# Residue swaps in a minibinder against a Treponema PIN domain nuclease

The target was a PIN domain nuclease from Treponema.

Target sequence: MVYADTNILIRFIVKDNMEMALAAKSAILSGEMFVSTEVFAEVTYVLHKVYGIERGRISQILSLLLDLVATNDSDVMRHAFSYYAQTKLDFVDCILAAQHTVNGVEIISFDKRLTNFIHRMDS

Starting binder sequence: SSEKLRIARYDMEDVIEMLEAPEPDFQQAKILMLLNGLGSPDNDIPESVKRRLNEKFRKAKKATTVAELLKLAKEVLAIIEAAEAEAAANQ

The predicted pose of the binder on its target:
Amino acid sequence: MVYADTNILIRFIVKDNMEMALAAKSAILSGEMFVSTEVFAEVTYVLHKVYGIERGRISQILSLLLDLVATNDSDVMRHAFSYYAQTKLDFVDCILAAQHTVNGVEIISFDKRLTNFIHRMDS
Amino acid sequence: SSEKLRIARYDMEDVIEMLEAPEPDFQQAKILMLLNGLGSPDNDIPESVKRRLNEKFRKAKKATTVAELLKLAKEVLAIIEAAEAEAAANQ
Repeated sequence: MVYADTNILIRFIVKDNMEMALAAKSAILSGEMFVSTEVFAEVTYVLHKVYGIERGRISQILSLLLDLVATNDSDVMRHAFSYYAQTKLDFVDCILAAQHTVNGVEIISFDKRLTNFIHRMDS
Repeated sequence: SSEKLRIARYDMEDVIEMLEAPEPDFQQAKILMLLNGLGSPDNDIPESVKRRLNEKFRKAKKATTVAELLKLAKEVLAIIEAAEAEAAANQ
């Protein structure tokens, strides 16, 4: 099991350096790569804010990657990416909403956009 | 530009190799192919080439057999190779 940093995924997705993109591809396809929640969150941020990739496309890319790599909680992450595509919520807030959906936990937040989204899902 | 097209060609060659293997890994080949189609929007690939590729990737998303996906992968490879040849001719 090899833990990936953010840059491995960025090189693979963006493909702006051939040697790095090919090395990242080999590692991803090995079936032995682990990507943490924190790294997925940073990748999401960088793809959106640095590379200008729209939220729906980021969700598609990272949802496909969930089938190639190990992570902390793939069910939570898959829901979080889906919510990221549907809303304007920060990705961390999408994870909180996904935790509520998947694990039934109560979410405490002062962010009305997040709490309103959770209430809509519960109704 | 030409480097992104070369990487895309290598990815499609890998997809084809996976699909032509004695025991094809359909799921991994399909995922690699679909990820190849979702690259950065700031790449230098001409828009006409992107549109042709996107048509094939939309069909690949729906493909359910090795034969379907293999046919599409070869079509994508041909589009990429033609684009590489055009870019080289314009150097």

All structures and binding outcomes described here were predicted by computer, and none was measured.

## The second helix, its loop and the interface margins

Trial 1 combined the binder swaps I31T, K59Q and V76A, and scored about level with the starting design, which was retained. Binder I31 had rested against target L64, D67 and L68. Threonine kept the leucine contacts and hydrogen-bonded to D67, perhaps offsetting its smaller nonpolar surface. Positions 59 and 76 had no stable contact with the target.

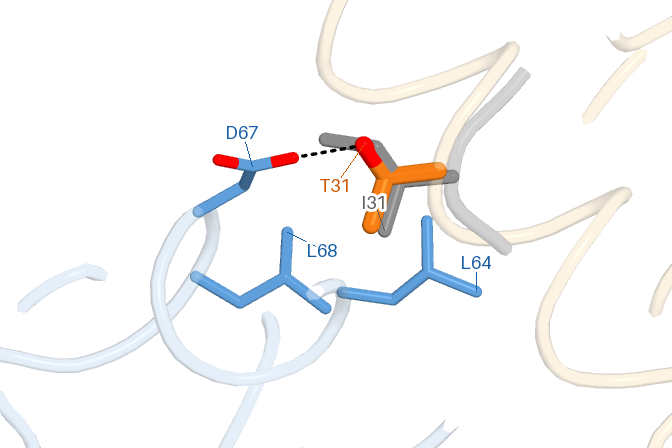
Binder swap I31T near target L64, D67 and L68, with the old side chain in gray, the new one in orange and target residues in blue. The close-ups each come from a single predicted structure, whose polar contacts are dashed; the text goes by what most predictions agree on, which may be fewer bonds.

In trial 2, E3R, L38K and S40M sent computed binding sharply down. Binder E3 had touched target M18 and hydrogen-bonded to its backbone, while binder L38 had lain against target Q60 and I61. S40 had no lasting contact. The variant could not be placed reliably on the target, so the cause remained unresolved.

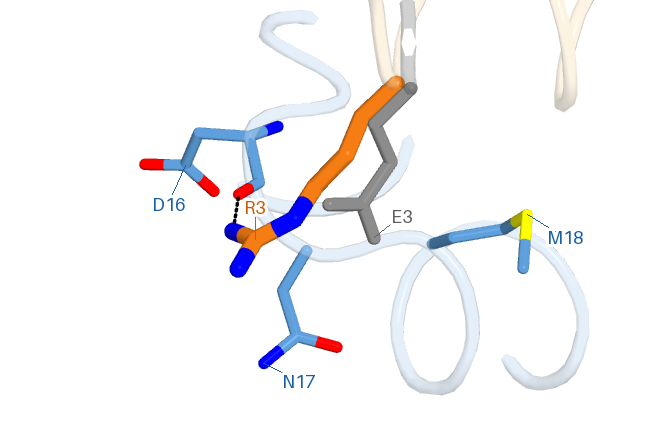
Binder swap E3R beside target D16, N17 and M18.

Trial 3, D42S, left predicted binding essentially unchanged and was not kept. Neither side chain at this loop position engaged the target steadily. Elsewhere, binder Q28 lost its hydrogen bond to the backbone of target L29, at no evident cost.

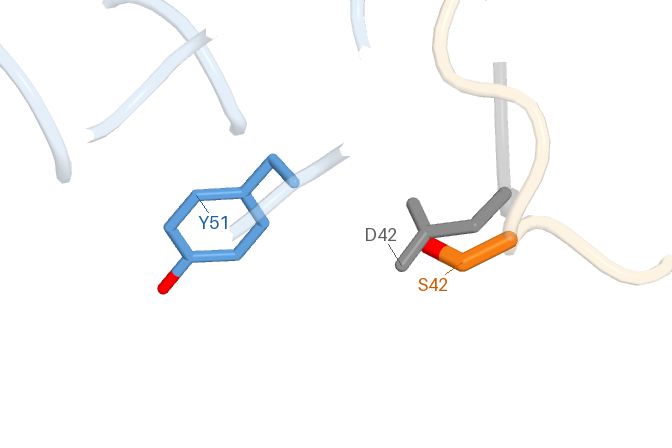
Binder swap D42S, shown with target Y51.

L35M, in trial 4, scored below the starting design. Both residues at this loop position met the same hydrophobic patch of target F12, I61, L64 and L65, so the contacts alone did not explain the drop. Branched leucine may have fitted the patch better than the longer, more flexible methionine.

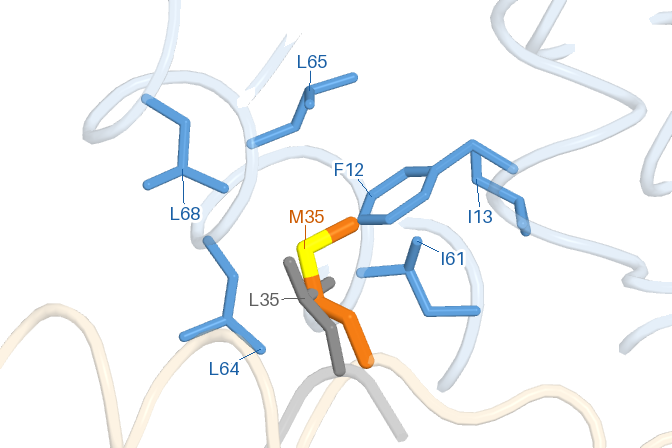
Binder swap L35M among target F12, I13, I61, L64, L65 and L68.

Trial 5 introduced G39D, which was predicted to boost binding and became the best design so far. The loop glycine had only grazed target I13 and R57, whereas aspartate lay against R57 and formed a salt bridge with it. That charge pairing probably drove the gain. Other contacts appeared too: binder K4 hydrogen-bonded to the backbone of target V14, binder L32 reached target F12, and the backbone of binder L34 hydrogen-bonded to target R57.

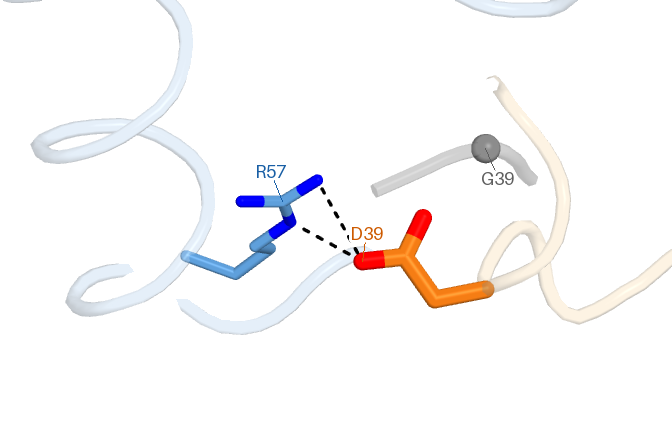
Binder swap G39D beside target R57, with the old binder superimposed on the new pose.

## The paired helices at the target surface

Trial 6 added R6Q, D11S and I31V to the G39D design, and computed binding went down. Binder D11, in the first helix, had formed salt bridges with target K15 and K25, but serine only brushed K25. Binder Q6 still met target M18, and V31 kept the partners of isoleucine. The missing salt bridges were the most visible change, but neighboring contacts also shifted, and no single swap could be blamed.

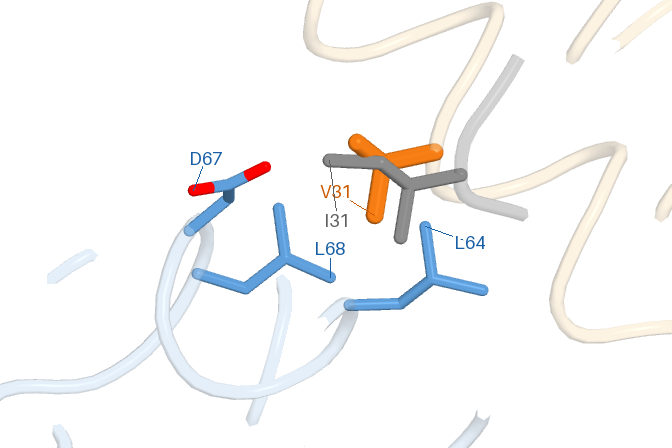
Binder swap I31V against target L64, D67 and L68.

With M18I, I31V and N43L, trial 7 scored above the best design so far, and all three swaps were carried forward alongside G39D. Binder V31 stayed on target L64 and L68 but no longer touched D67. Along the same helix, binder Q27 now leaned on target D67 and binder Q28 on target L68, possibly because the smaller valine made room. Binder I18 and L43 had no stable target contact, although indirect effects were possible, so the gain belonged to the set.

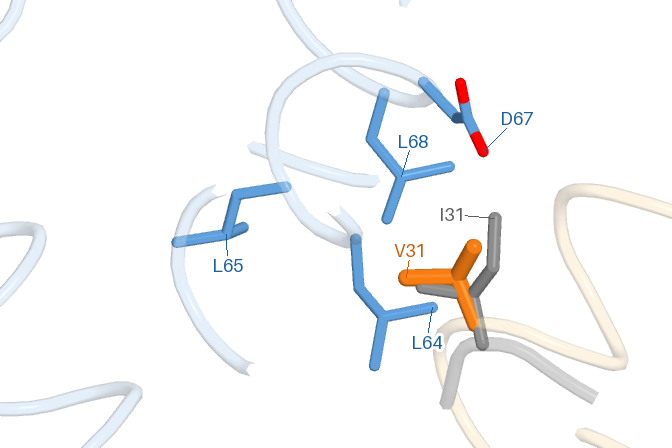
Binder swap I31V with target L64, L65, D67 and L68.

Trial 8 tested I7K, V15A and Q27A, which were predicted to diminish binding greatly. Binder I7 had lain against target K15 and M18, and lysine kept only M18, perhaps being repelled by K15. Alanine at binder position 27 gave up a hydrogen bond to target D67, and binder D11 lost its salt bridge to target K15. Position 15 of the binder had no steady contact either way. Any of the swaps could have contributed.

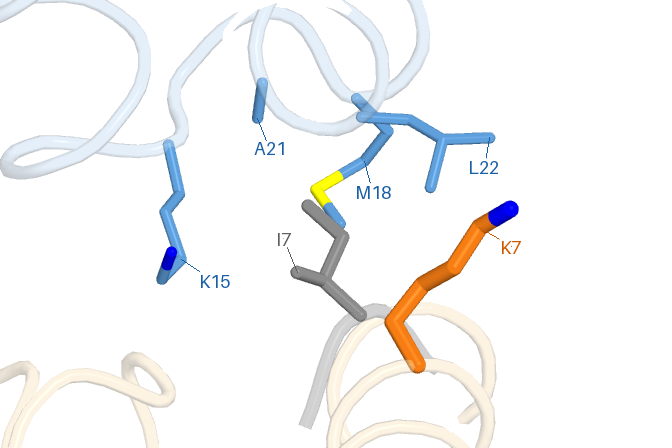
Binder swap I7K near target K15, M18, A21 and L22.

Computed binding went down with K4E in trial 9. Binder K4 had only skimmed target V14 and K15, and glutamate made no stable contact, so direct interactions explained little. The charge reversal may have been unfavorable at this edge of the interface.

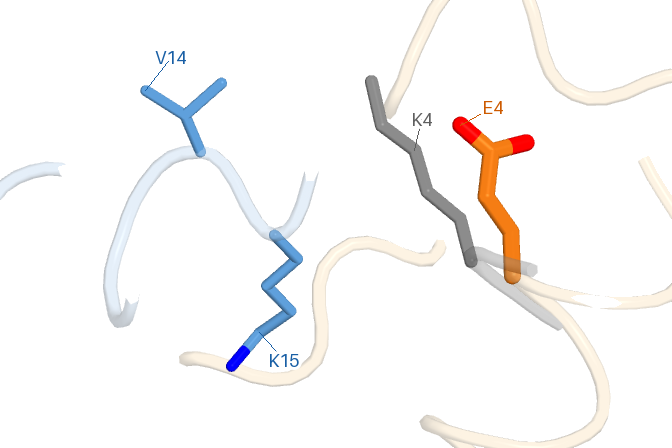
Binder swap K4E beside target V14 and K15.

Trial 10 made R6Q alone, scored on a par with the best design so far, and was not adopted. Glutamine rested on target M18 as arginine had, suggesting that this contact did not need a positive charge.

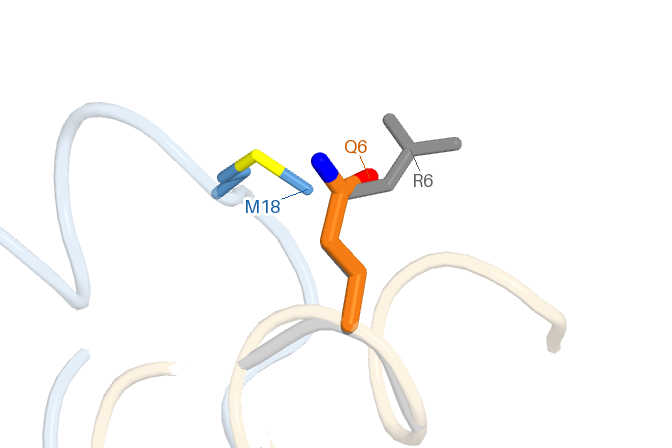
Binder swap R6Q next to target M18.

K4L, Y10W and L32A, in trial 11, scored far below the best design so far. Binder L32, in the second helix, had pressed against target F12 and K25, and alanine reached neither. Binder W10 kept target L22 and added M18, while L4 remained marginal. Target K15 also lost its salt bridge to binder D11 and its hydrogen bond to the binder L35 backbone. A gap left at position 32 was a plausible cause, though that swap was not isolated.

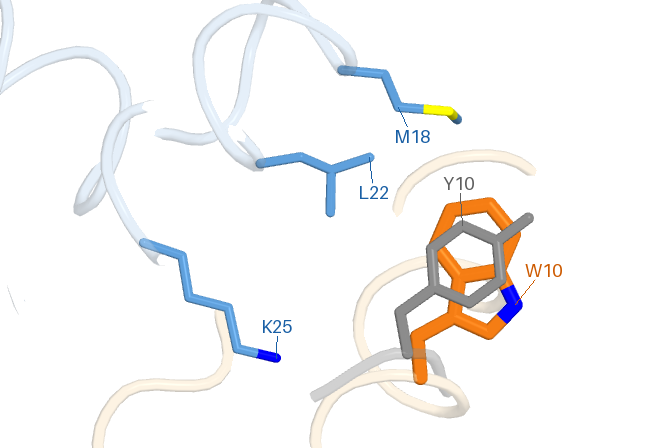
Binder swap Y10W with target M18, L22 and K25.

In trial 12, L32K alone was predicted to diminish binding severely. No reliable bound arrangement emerged, so the lysine's contacts could not be read. It probably suited neither of the leucine's former partners, bringing a charge to the nonpolar ring of target F12 and repelling target K25.

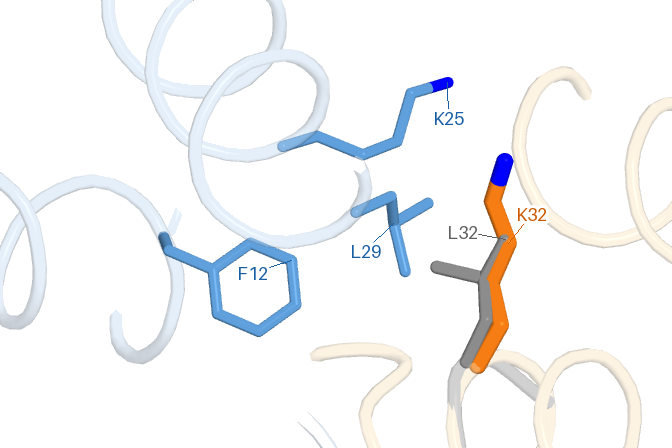
Binder swap L32K, shown with target F12, K25 and L29.

## Contacts around target K25 and D67

Trial 13 combined D11S, Q27K and K71R; computed binding held roughly steady, and the swaps were dropped. Serine again removed the salt bridges to target K15 and K25. Binder K27 stayed against target D67 without the glutamine's hydrogen bond, and position 71 did not engage the target. The D11 salt bridges thus appeared dispensable here, unless another swap compensated for them.

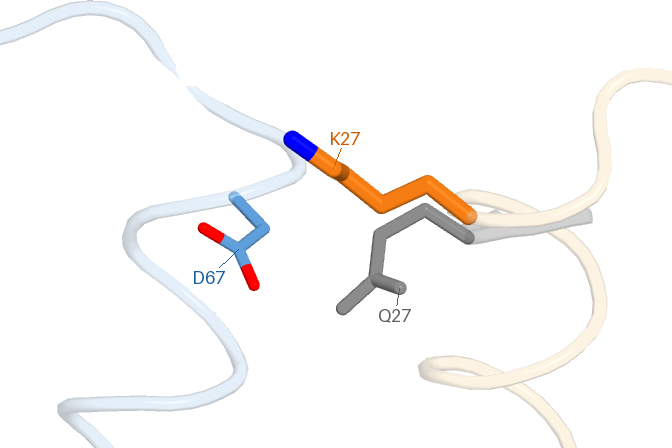
Binder swap Q27K beside target D67.

Trial 14 brought I7F, Q28K and V31T, and computed binding fell steeply. Binder F7 kept target K15 and M18 and spread onto A21, L22 and K25. Binder K28 retained the glutamine's contacts, and T31 hydrogen-bonded to target D67. Meanwhile, binder D11, Q27 and L32 lost interactions with target K15, D67 and F12, respectively. The bulky ring may have displaced its neighbors, but its effect could not be separated from the other swaps.

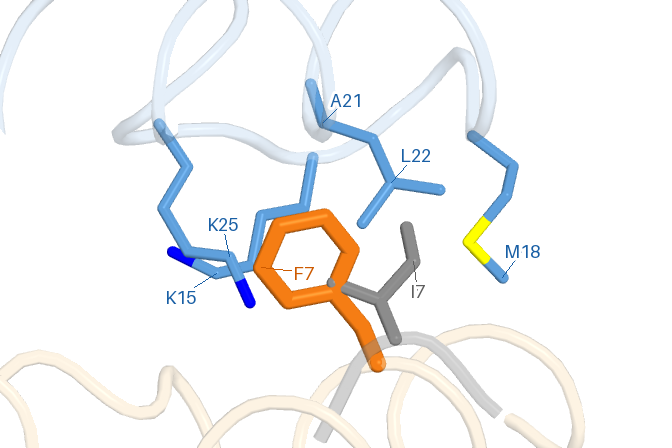
Binder swap I7F among target K15, M18, A21, L22 and K25.

Made alone in trial 15, V31T scored below the best design so far. Threonine is close to valine in size and still met target L64 and L68, but here formed no hydrogen bond to D67. An unpaired hydroxyl beside leucines was a likely cost, which would fit the tolerance of a hydrogen-bonded threonine in trial 1.

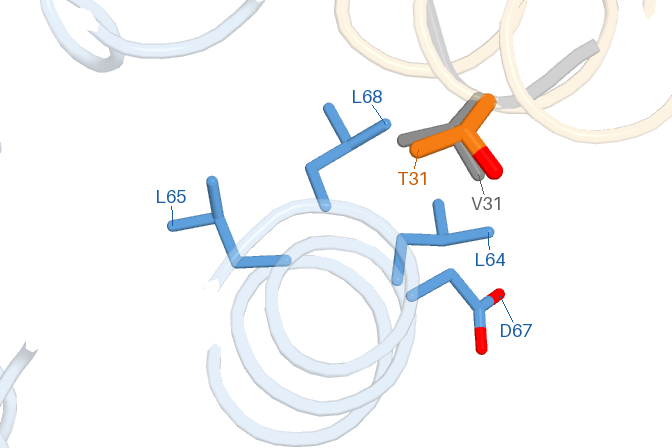
Binder swap V31T near target L64, L65, D67 and L68.

## The hydrophobic patch and its surroundings

Trial 16, comprising Q27N, Q28M and L35Y, was predicted to diminish binding markedly. The shorter binder N27 no longer reached target D67, and binder M28 lost both target L68 and the hydrogen bond to the L29 backbone. Binder Y35 kept target F12 and I61 but exchanged L64 and L65 for I13, K15 and R57. Tyrosine may have been too large for the leucine's site, although all three swaps removed interactions.

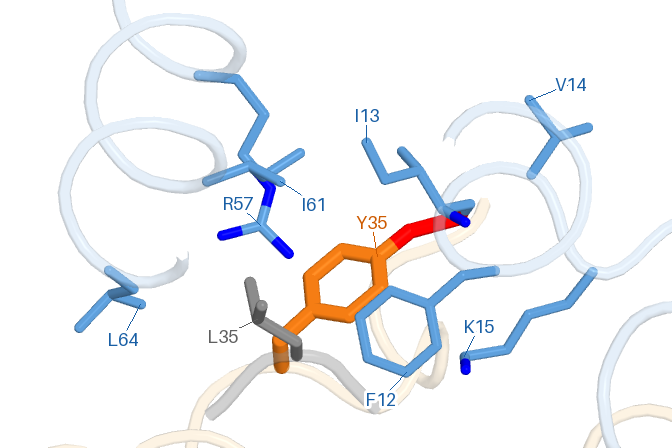
Binder swap L35Y with target residues including F12, I13, K15, R57, I61 and L64.

R6I made little difference to computed binding in trial 17 and was not retained. Isoleucine touched target M18 just as arginine and glutamine had, implying that a little aliphatic surface was enough at this position.

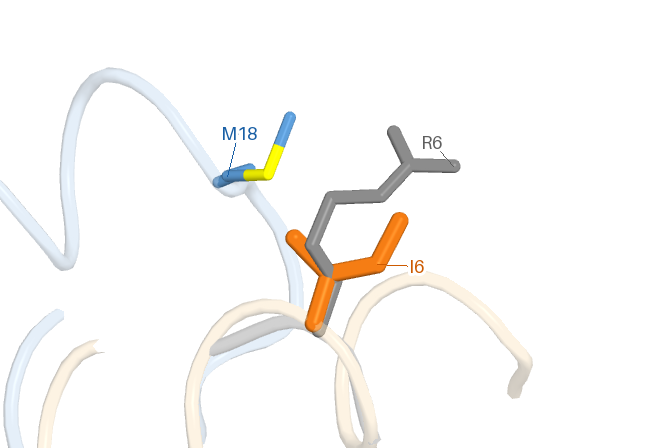
Binder swap R6I beside target M18.

In trial 18, M33D scored far below the best design so far. Neither residue had a stable target contact, so the interface offered no direct explanation. Methionine may have supported the binder's own fold, and aspartate, charged and a poor helix former, could have disturbed the helix that presents L32 and L34.

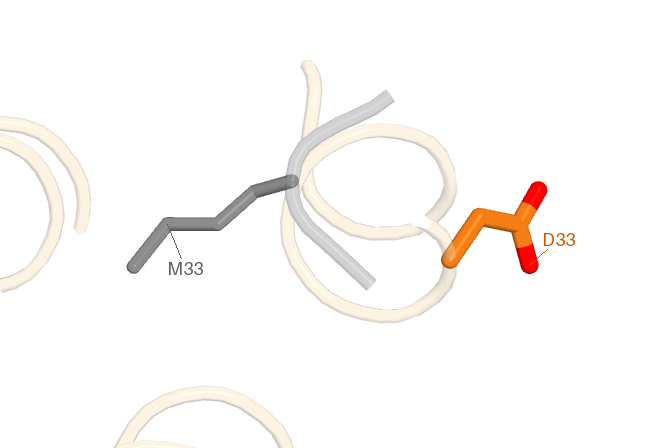
Binder swap M33D, with the old binder superimposed on the new pose and no target residue near enough to draw.

## The interface as a whole

The best design overall came from trial 7. It carried M18I, I31V, G39D and N43L, and scored far above the starting design.

Final binder sequence: SSEKLRIARYDMEDVIEILEAPEPDFQQAKVLMLLNGLDSPDLDIPESVKRRLNEKFRKAKKATTVAELLKLAKEVLAIIEAAEAEAAANQ

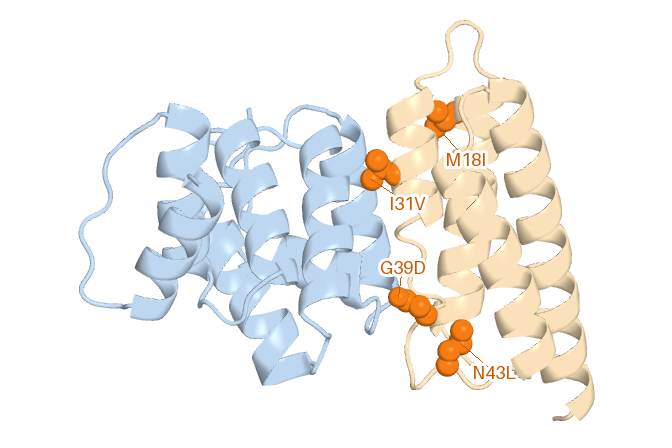
The final complex, with the target in pale blue, the binder in pale orange and side chains that differ from the start as orange spheres.

The predictions favored a center of medium-sized aliphatic side chains: binder L35 on target F12, I61, L64 and L65, binder L32 on target F12 and K25, and binder V31 and L34 on target L64. Binder I7 and Y10 extended this surface over target M18 and L22. At the rim, the best-supported feature was an aspartate at position 39 paired with target R57, the only single swap that raised computed binding. Binder Q27 and Q28 supplied hydrogen bonds to target D67 and the L29 backbone. Acidic binder D11 and D14 faced target K25, although the need for D11 was uncertain and D14 was never varied. Position 6 accepted charged, polar and nonpolar side chains.

Among single swaps, the predictions disfavored lysine at 32 and aspartate at 33 most strongly, followed by methionine at 35, threonine in place of V31 and glutamate at 4. Larger aromatics at 7, 10 and 35 occurred only in combinations that scored poorly, so they warranted caution even though they reached additional target residues.